User: How can a nanobody grip a site that mixes exposed rings, charged side chains and a strand's backbone hydrogen-bonding groups? The target is a PLA2c domain-containing protein from Hucho hucho.

Target: MASKEKIQLVDAGLKINSPYPPVLRTSRDVDLIISLDFSEGDPFETVISAKEYARQQKVPFPPVKESVREEKDHPRDCYVFEGRRPEEPTIMHMPLFNLQNCQGEEEIKKEREKYTTFQQHYGAPEIEHLLKKAKDNLKNNKCRILEQILLAVRRRKNRKFVAQ

Starting nanobody: QVKLQESGGGLVQPGESLTLSCAVSVRISSFYEMGWYRQAPGKQREMVASIWSDGNLVYLDSVKGRFTVSRDNTKNTVKLQMNSLKPEDTAIYYCNAQGIILILQLSYWGQGTQVTVSS

Advisor: It needs to cover the rings while satisfying the polar groups. Numbering each chain sequentially, CDR1 meets the target's Pro19 to Pro21, CDR2 its helix around Tyr53, and CDR3 its backbone at Leu36 and Phe38. All structures and binding effects here are computed predictions, not measurements.

User: The binder's Tyr32 rests on target Pro19, Tyr20 and Pro21, and its Leu104 on Phe38. What does Y32E/L104I do?

Advisor: The modelled interaction gets far weaker. Ile104 adds target Leu130, but Glu32 keeps only Pro19. Replacing a ring with a charge probably hurts, though neither mutation is isolated.

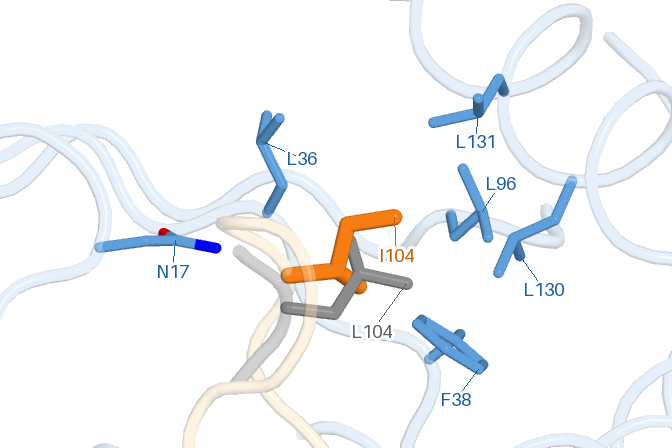
L104I is shown near target Phe38 and Leu130, with the old side chain gray, the new orange and target residues blue. Dashes in these pictures mark polar contacts in a single prediction; the text follows the consensus of the predictions, so the two can differ.

User: And Y32V/Y108N, which replaces that same tyrosine and another lacking steady target contact?

Advisor: Predicted binding weakens. Asn108 gains hydrogen bonds to target Glu40 and Thr116, while Val32 touches only Pro19. Valine may be too small to span that patch.

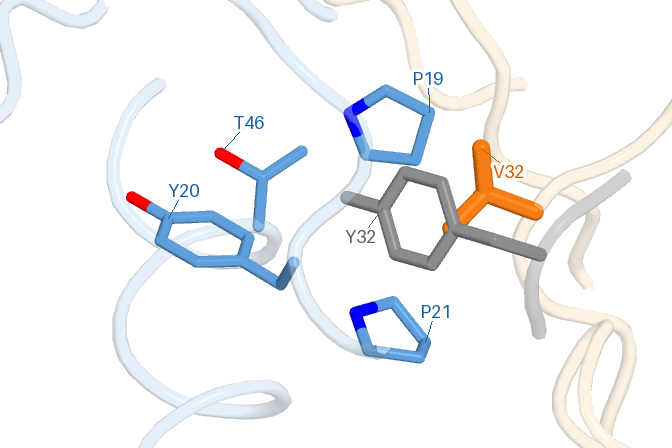
Y32V is shown with target Pro19, Tyr20 and Pro21.

User: Binder Asn56 hydrogen-bonds to target Gln57. What about N56T?

Advisor: The modelled interaction holds steady. Thr56 touches target Tyr53 and Gln57 and bonds to Arg25 instead, apparently an even trade.

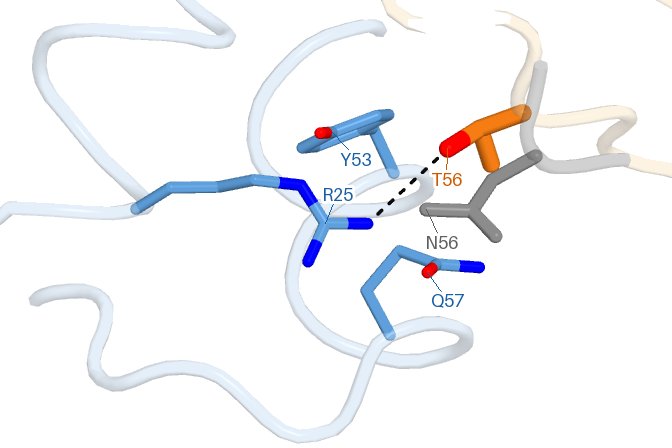
N56T is shown with target Arg25, Tyr53 and Gln57.

User: Binder Gln105 touches target Tyr20 and Thr46, hydrogen-bonds to Ser35 and pairs backbones with Leu36 and Phe38. What if it changes alongside Tyr32, in Y32W/Q105W?

Advisor: This mutant's modelled interaction is weaker. Trp32 retains all three partners, while Trp105 keeps the pairing and spreads against target Asn17, Ser18 and Asp37, losing the Ser35 bond and Thr46 contact. Either bulky ring might fit poorly.

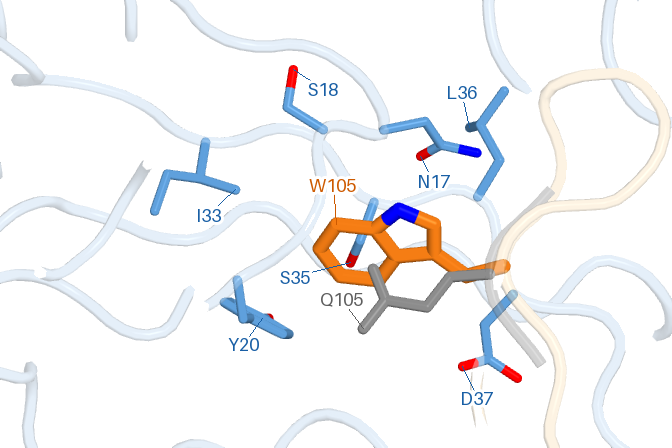
Q105W is shown with target Tyr20, Ser35 and Asp37.

User: Binder Ile103 bonds through its backbone to target Asn17. Does I103T matter?

Advisor: Predicted strength barely moves. The bond survives, presumably because it needs no particular side chain.

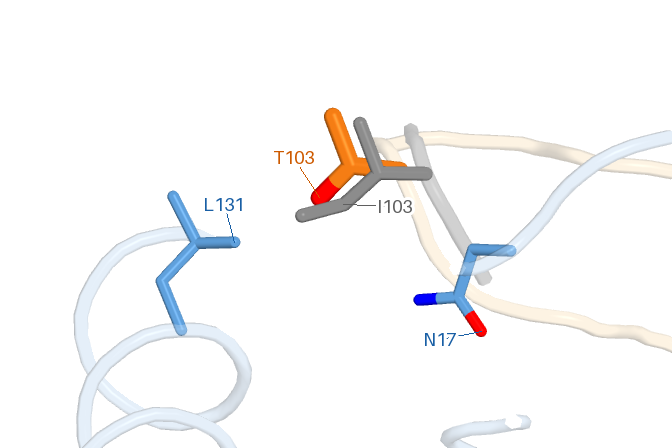
I103T is shown with target Asn17 and Leu131.

User: What about I101N, where the isoleucine has no steady partner?

Advisor: The modelled interaction is essentially unchanged. Asn101 only grazes target Gln120, likely too little to count.

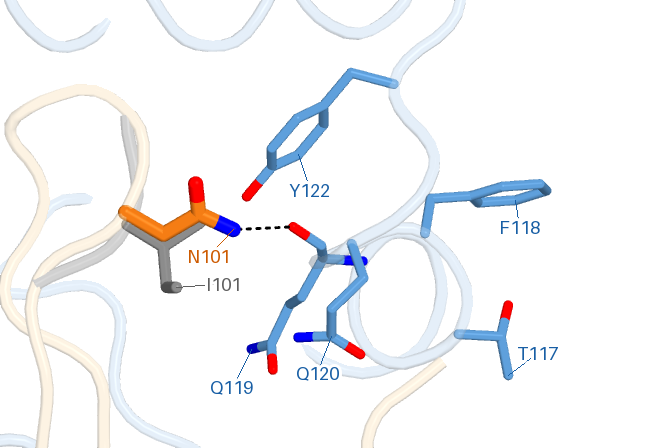
I101N is shown with target Phe118 and Gln120.

User: Does Q105T, shortening the glutamine that reaches target Tyr20 and Ser35, change anything?

Advisor: Computed binding stays level. Thr105 loses both contacts but keeps target Thr46 and the backbone pairing, suggesting the lost ones are dispensable.

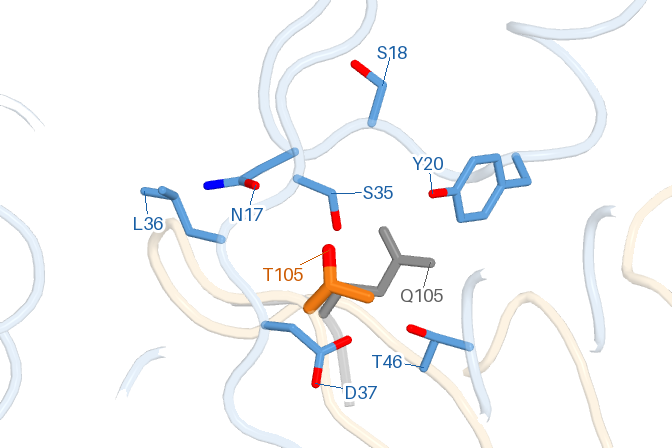
Q105T is shown with target Tyr20, Leu36 and Thr46.

User: Binder Leu57 just brushes target Gln56 and Gln57. How does L57F fare?

Advisor: The predicted interaction is about as strong. Phe57's backbone bonds to Gln57, but its ring seems to find no partner.

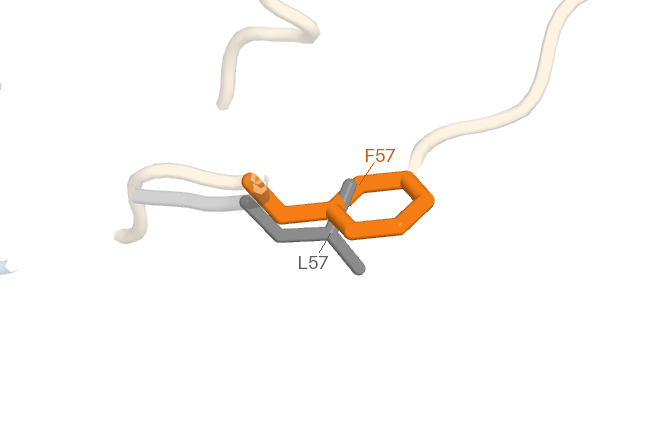
L57F is shown with no target residue close enough to draw.

User: Binder Gln98 touches target Thr46 and hydrogen-bonds to Ser49. And Q98D?

Advisor: Little changes in modelled strength. Asp98 keeps Thr46 and loses the bond; new contacts elsewhere, including binder Leu102 on target Tyr122, may compensate.

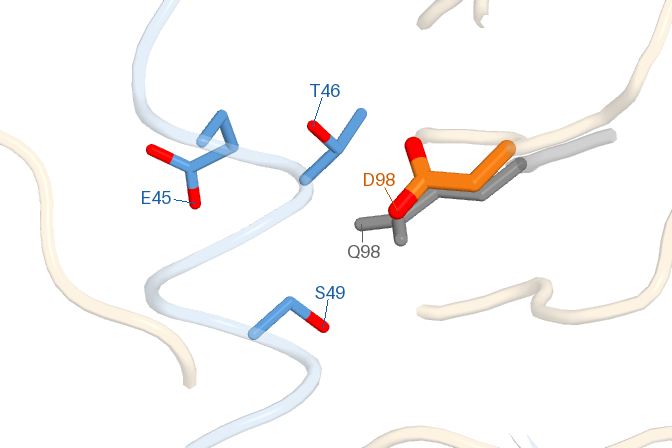
Q98D is shown with target Glu45, Thr46 and Ser49.

User: Binder Ile100 lies against target Asn17, Ser18 and Pro19. What follows from I100Q?

Advisor: The modelled interaction is comparable. Gln100 retains Pro19 and bonds to Asn17's backbone, perhaps offsetting lost packing.

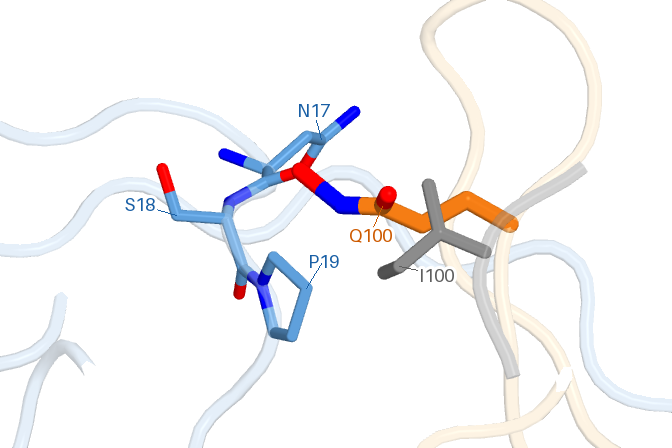
I100Q is shown with target Asn17, Ser18 and Pro19.

User: Binder Leu106 leans on target Phe38. What does L106V do?

Advisor: The modelled interaction gets stronger, and this mutant replaces the start as the working design. Val106 still meets Phe38, while binder Gln105 gains target Asp37 and binder Tyr108 gains Glu40. A shorter side chain may let CDR3 settle closer.

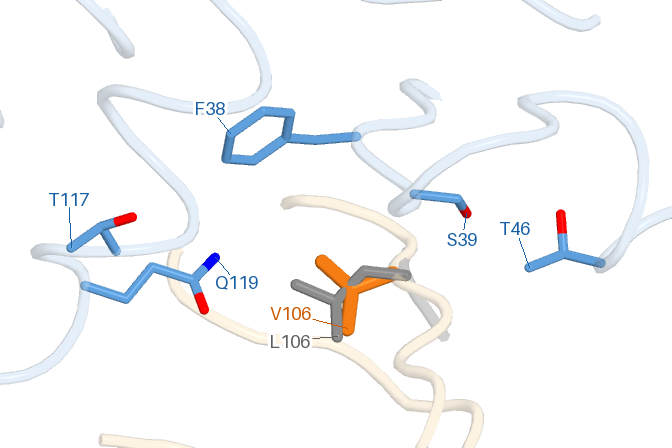
L106V is shown with target Phe38 and Ser39.

User: On that background, what about Q98K, at the glutamine touching target Thr46 and Ser49?

Advisor: Predicted binding is much the same. Lys98 forms a salt bridge with target Glu45 but loses the Ser49 hydrogen bond, and these may cancel.

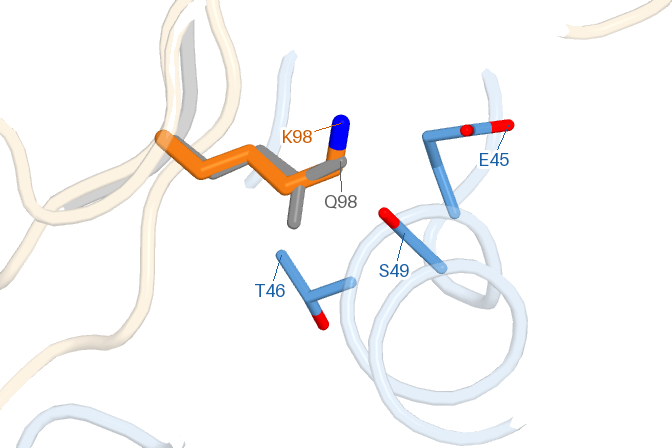
Q98K is shown with target Glu45, Thr46 and Ser49.

User: And Y32D alone, replacing the ring over target Pro19, Tyr20 and Pro21?

Advisor: It weakens the modelled interaction. Asp32 reaches only Pro19, as glutamate and valine do. This single mutation supports the inference that the patch prefers a broad ring to a short acid.

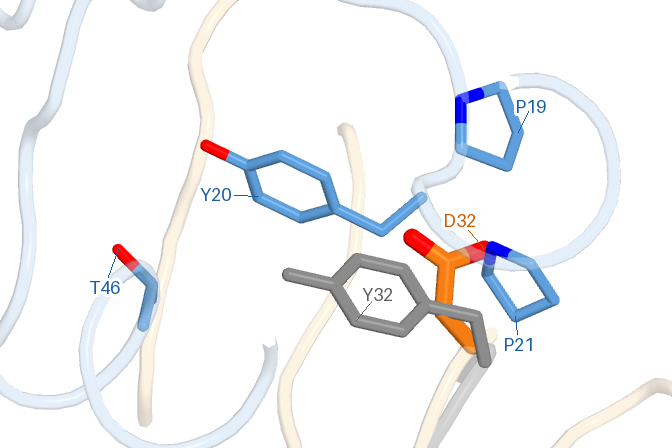
Y32D is shown with target Pro19, Tyr20 and Pro21.

User: Binder Gln105 now touches target Tyr20, Asp37 and Thr46, while binder Tyr108 touches Glu40 and bonds to Gln119. How about Q105H/Y108R?

Advisor: A stronger modelled interaction results, so both join the working design. His105 preserves the backbone pairing, lies against target Tyr20, Ser35 and Asp37, and bonds to Ser18's backbone. Arg108 keeps the Gln119 bond but leaves Glu40. A compact polar ring may suit position 105, though either mutation could be responsible.

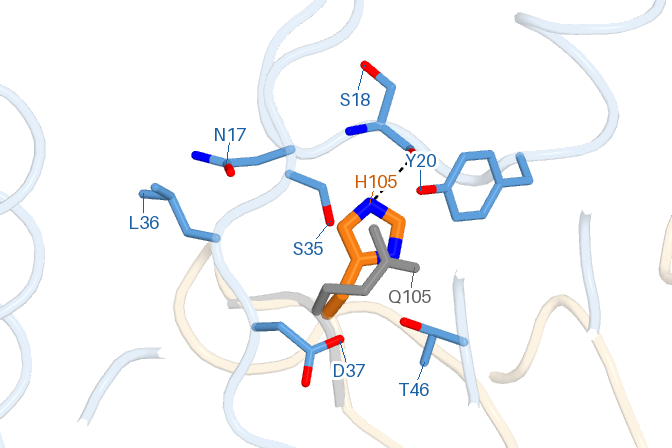
Q105H is shown with target Ser18, Tyr20, Ser35 and Asp37.

User: Binder Leu104 now sits against target Leu36 and Phe38. What comes of L104M?

Advisor: Computed strength hardly shifts, so leucine stays. Met104 also reaches target Leu96, but binder Arg108 loses its bond to Gln119, possibly balancing the gain.

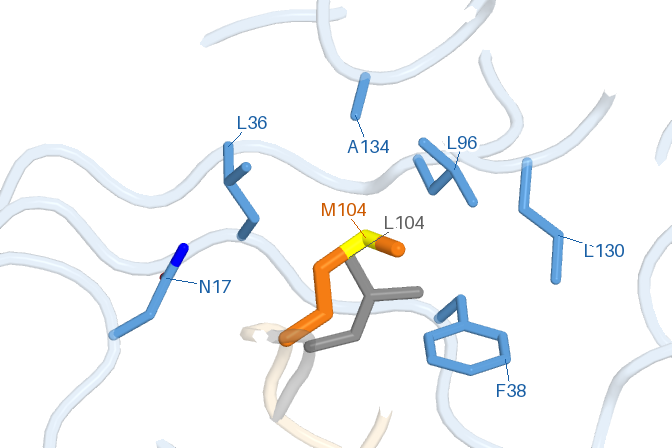
L104M is shown with target Leu36, Phe38 and Leu96.

User: Binder Val106 contacts target Phe38. What about V106A?

Advisor: The modelled interaction strengthens, and the working design takes the alanine. Ala106 retains Phe38. Although binder Arg108 loses its Gln119 bond, binder Phe31, Ile101 and Leu102 gain target Phe118, Phe38 and Leu130, respectively. Less bulk plausibly lets these hydrophobic groups close in.

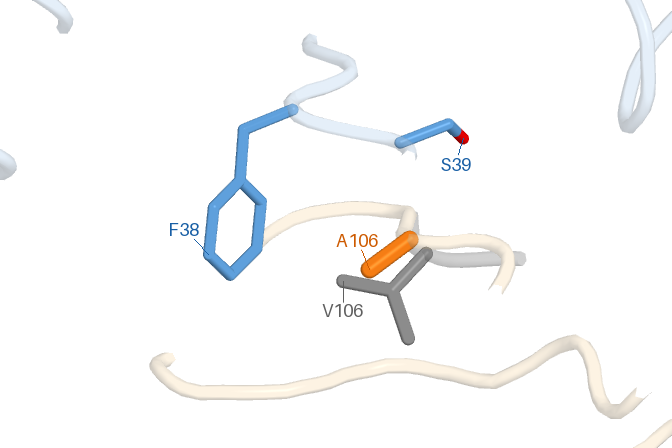
V106A is shown with target Phe38 and Ser39.

User: Binder Asp54 touches target Pro21 and hydrogen-bonds to Tyr53, and Ala106 meets Phe38. What does D54M/A106I do?

Advisor: Predicted binding gets weaker. Met54 touches target Pro21, Pro22 and Arg25 but abandons Tyr53. Ile106 keeps Phe38, yet the contacts gained with alanine disappear. The lost bond, the restored bulk or both could explain it.

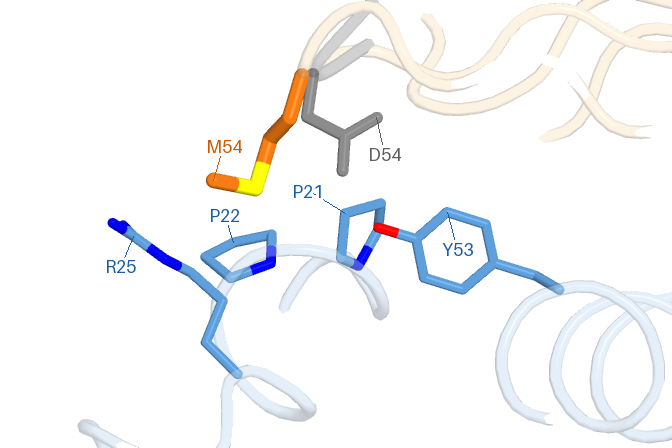
D54M is shown with target Pro21, Pro22, Arg25 and Tyr53.

User: Which design is best overall?

Advisor: The one carrying Q105H/L106A/Y108R, whose modelled interaction is far stronger than the start's.

Final nanobody: QVKLQESGGGLVQPGESLTLSCAVSVRISSFYEMGWYRQAPGKQREMVASIWSDGNLVYLDSVKGRFTVSRDNTKNTVKLQMNSLKPEDTAIYYCNAQGIILILHASRWGQGTQVTVSS

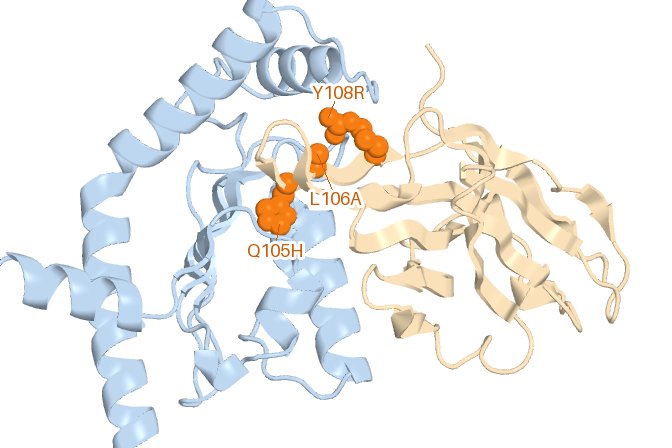
The final complex is shown with the target pale blue, the binder pale orange and side chains that differ from the start as orange spheres.

User: So what does this target want from a binder?

Advisor: The predictions favor a CDR3 that pairs its backbone at 105 with target Leu36 and Phe38, followed by a small residue at 106, where alanine beats valine and valine beats leucine. His105 and Arg108 are favored as a pair, with the arginine finally bonding to the backbones of target Phe38 and Tyr115. Hydrophobic binder residues at 101 to 104 cover the target's Phe38, Phe118 and the helix around Leu130.

Elsewhere, they favor keeping binder Tyr32 across the target's proline-rich patch, with binder Trp52 and Asp54 against target Tyr53, though those two are never varied alone. Binder positions 56, 57, 98, 100, 101, 103 and 104 tolerate the single mutations tried, without predicted gain. The models argue against short or acidic side chains at 32, bulk at 106, and tryptophans at 32 and 105 together.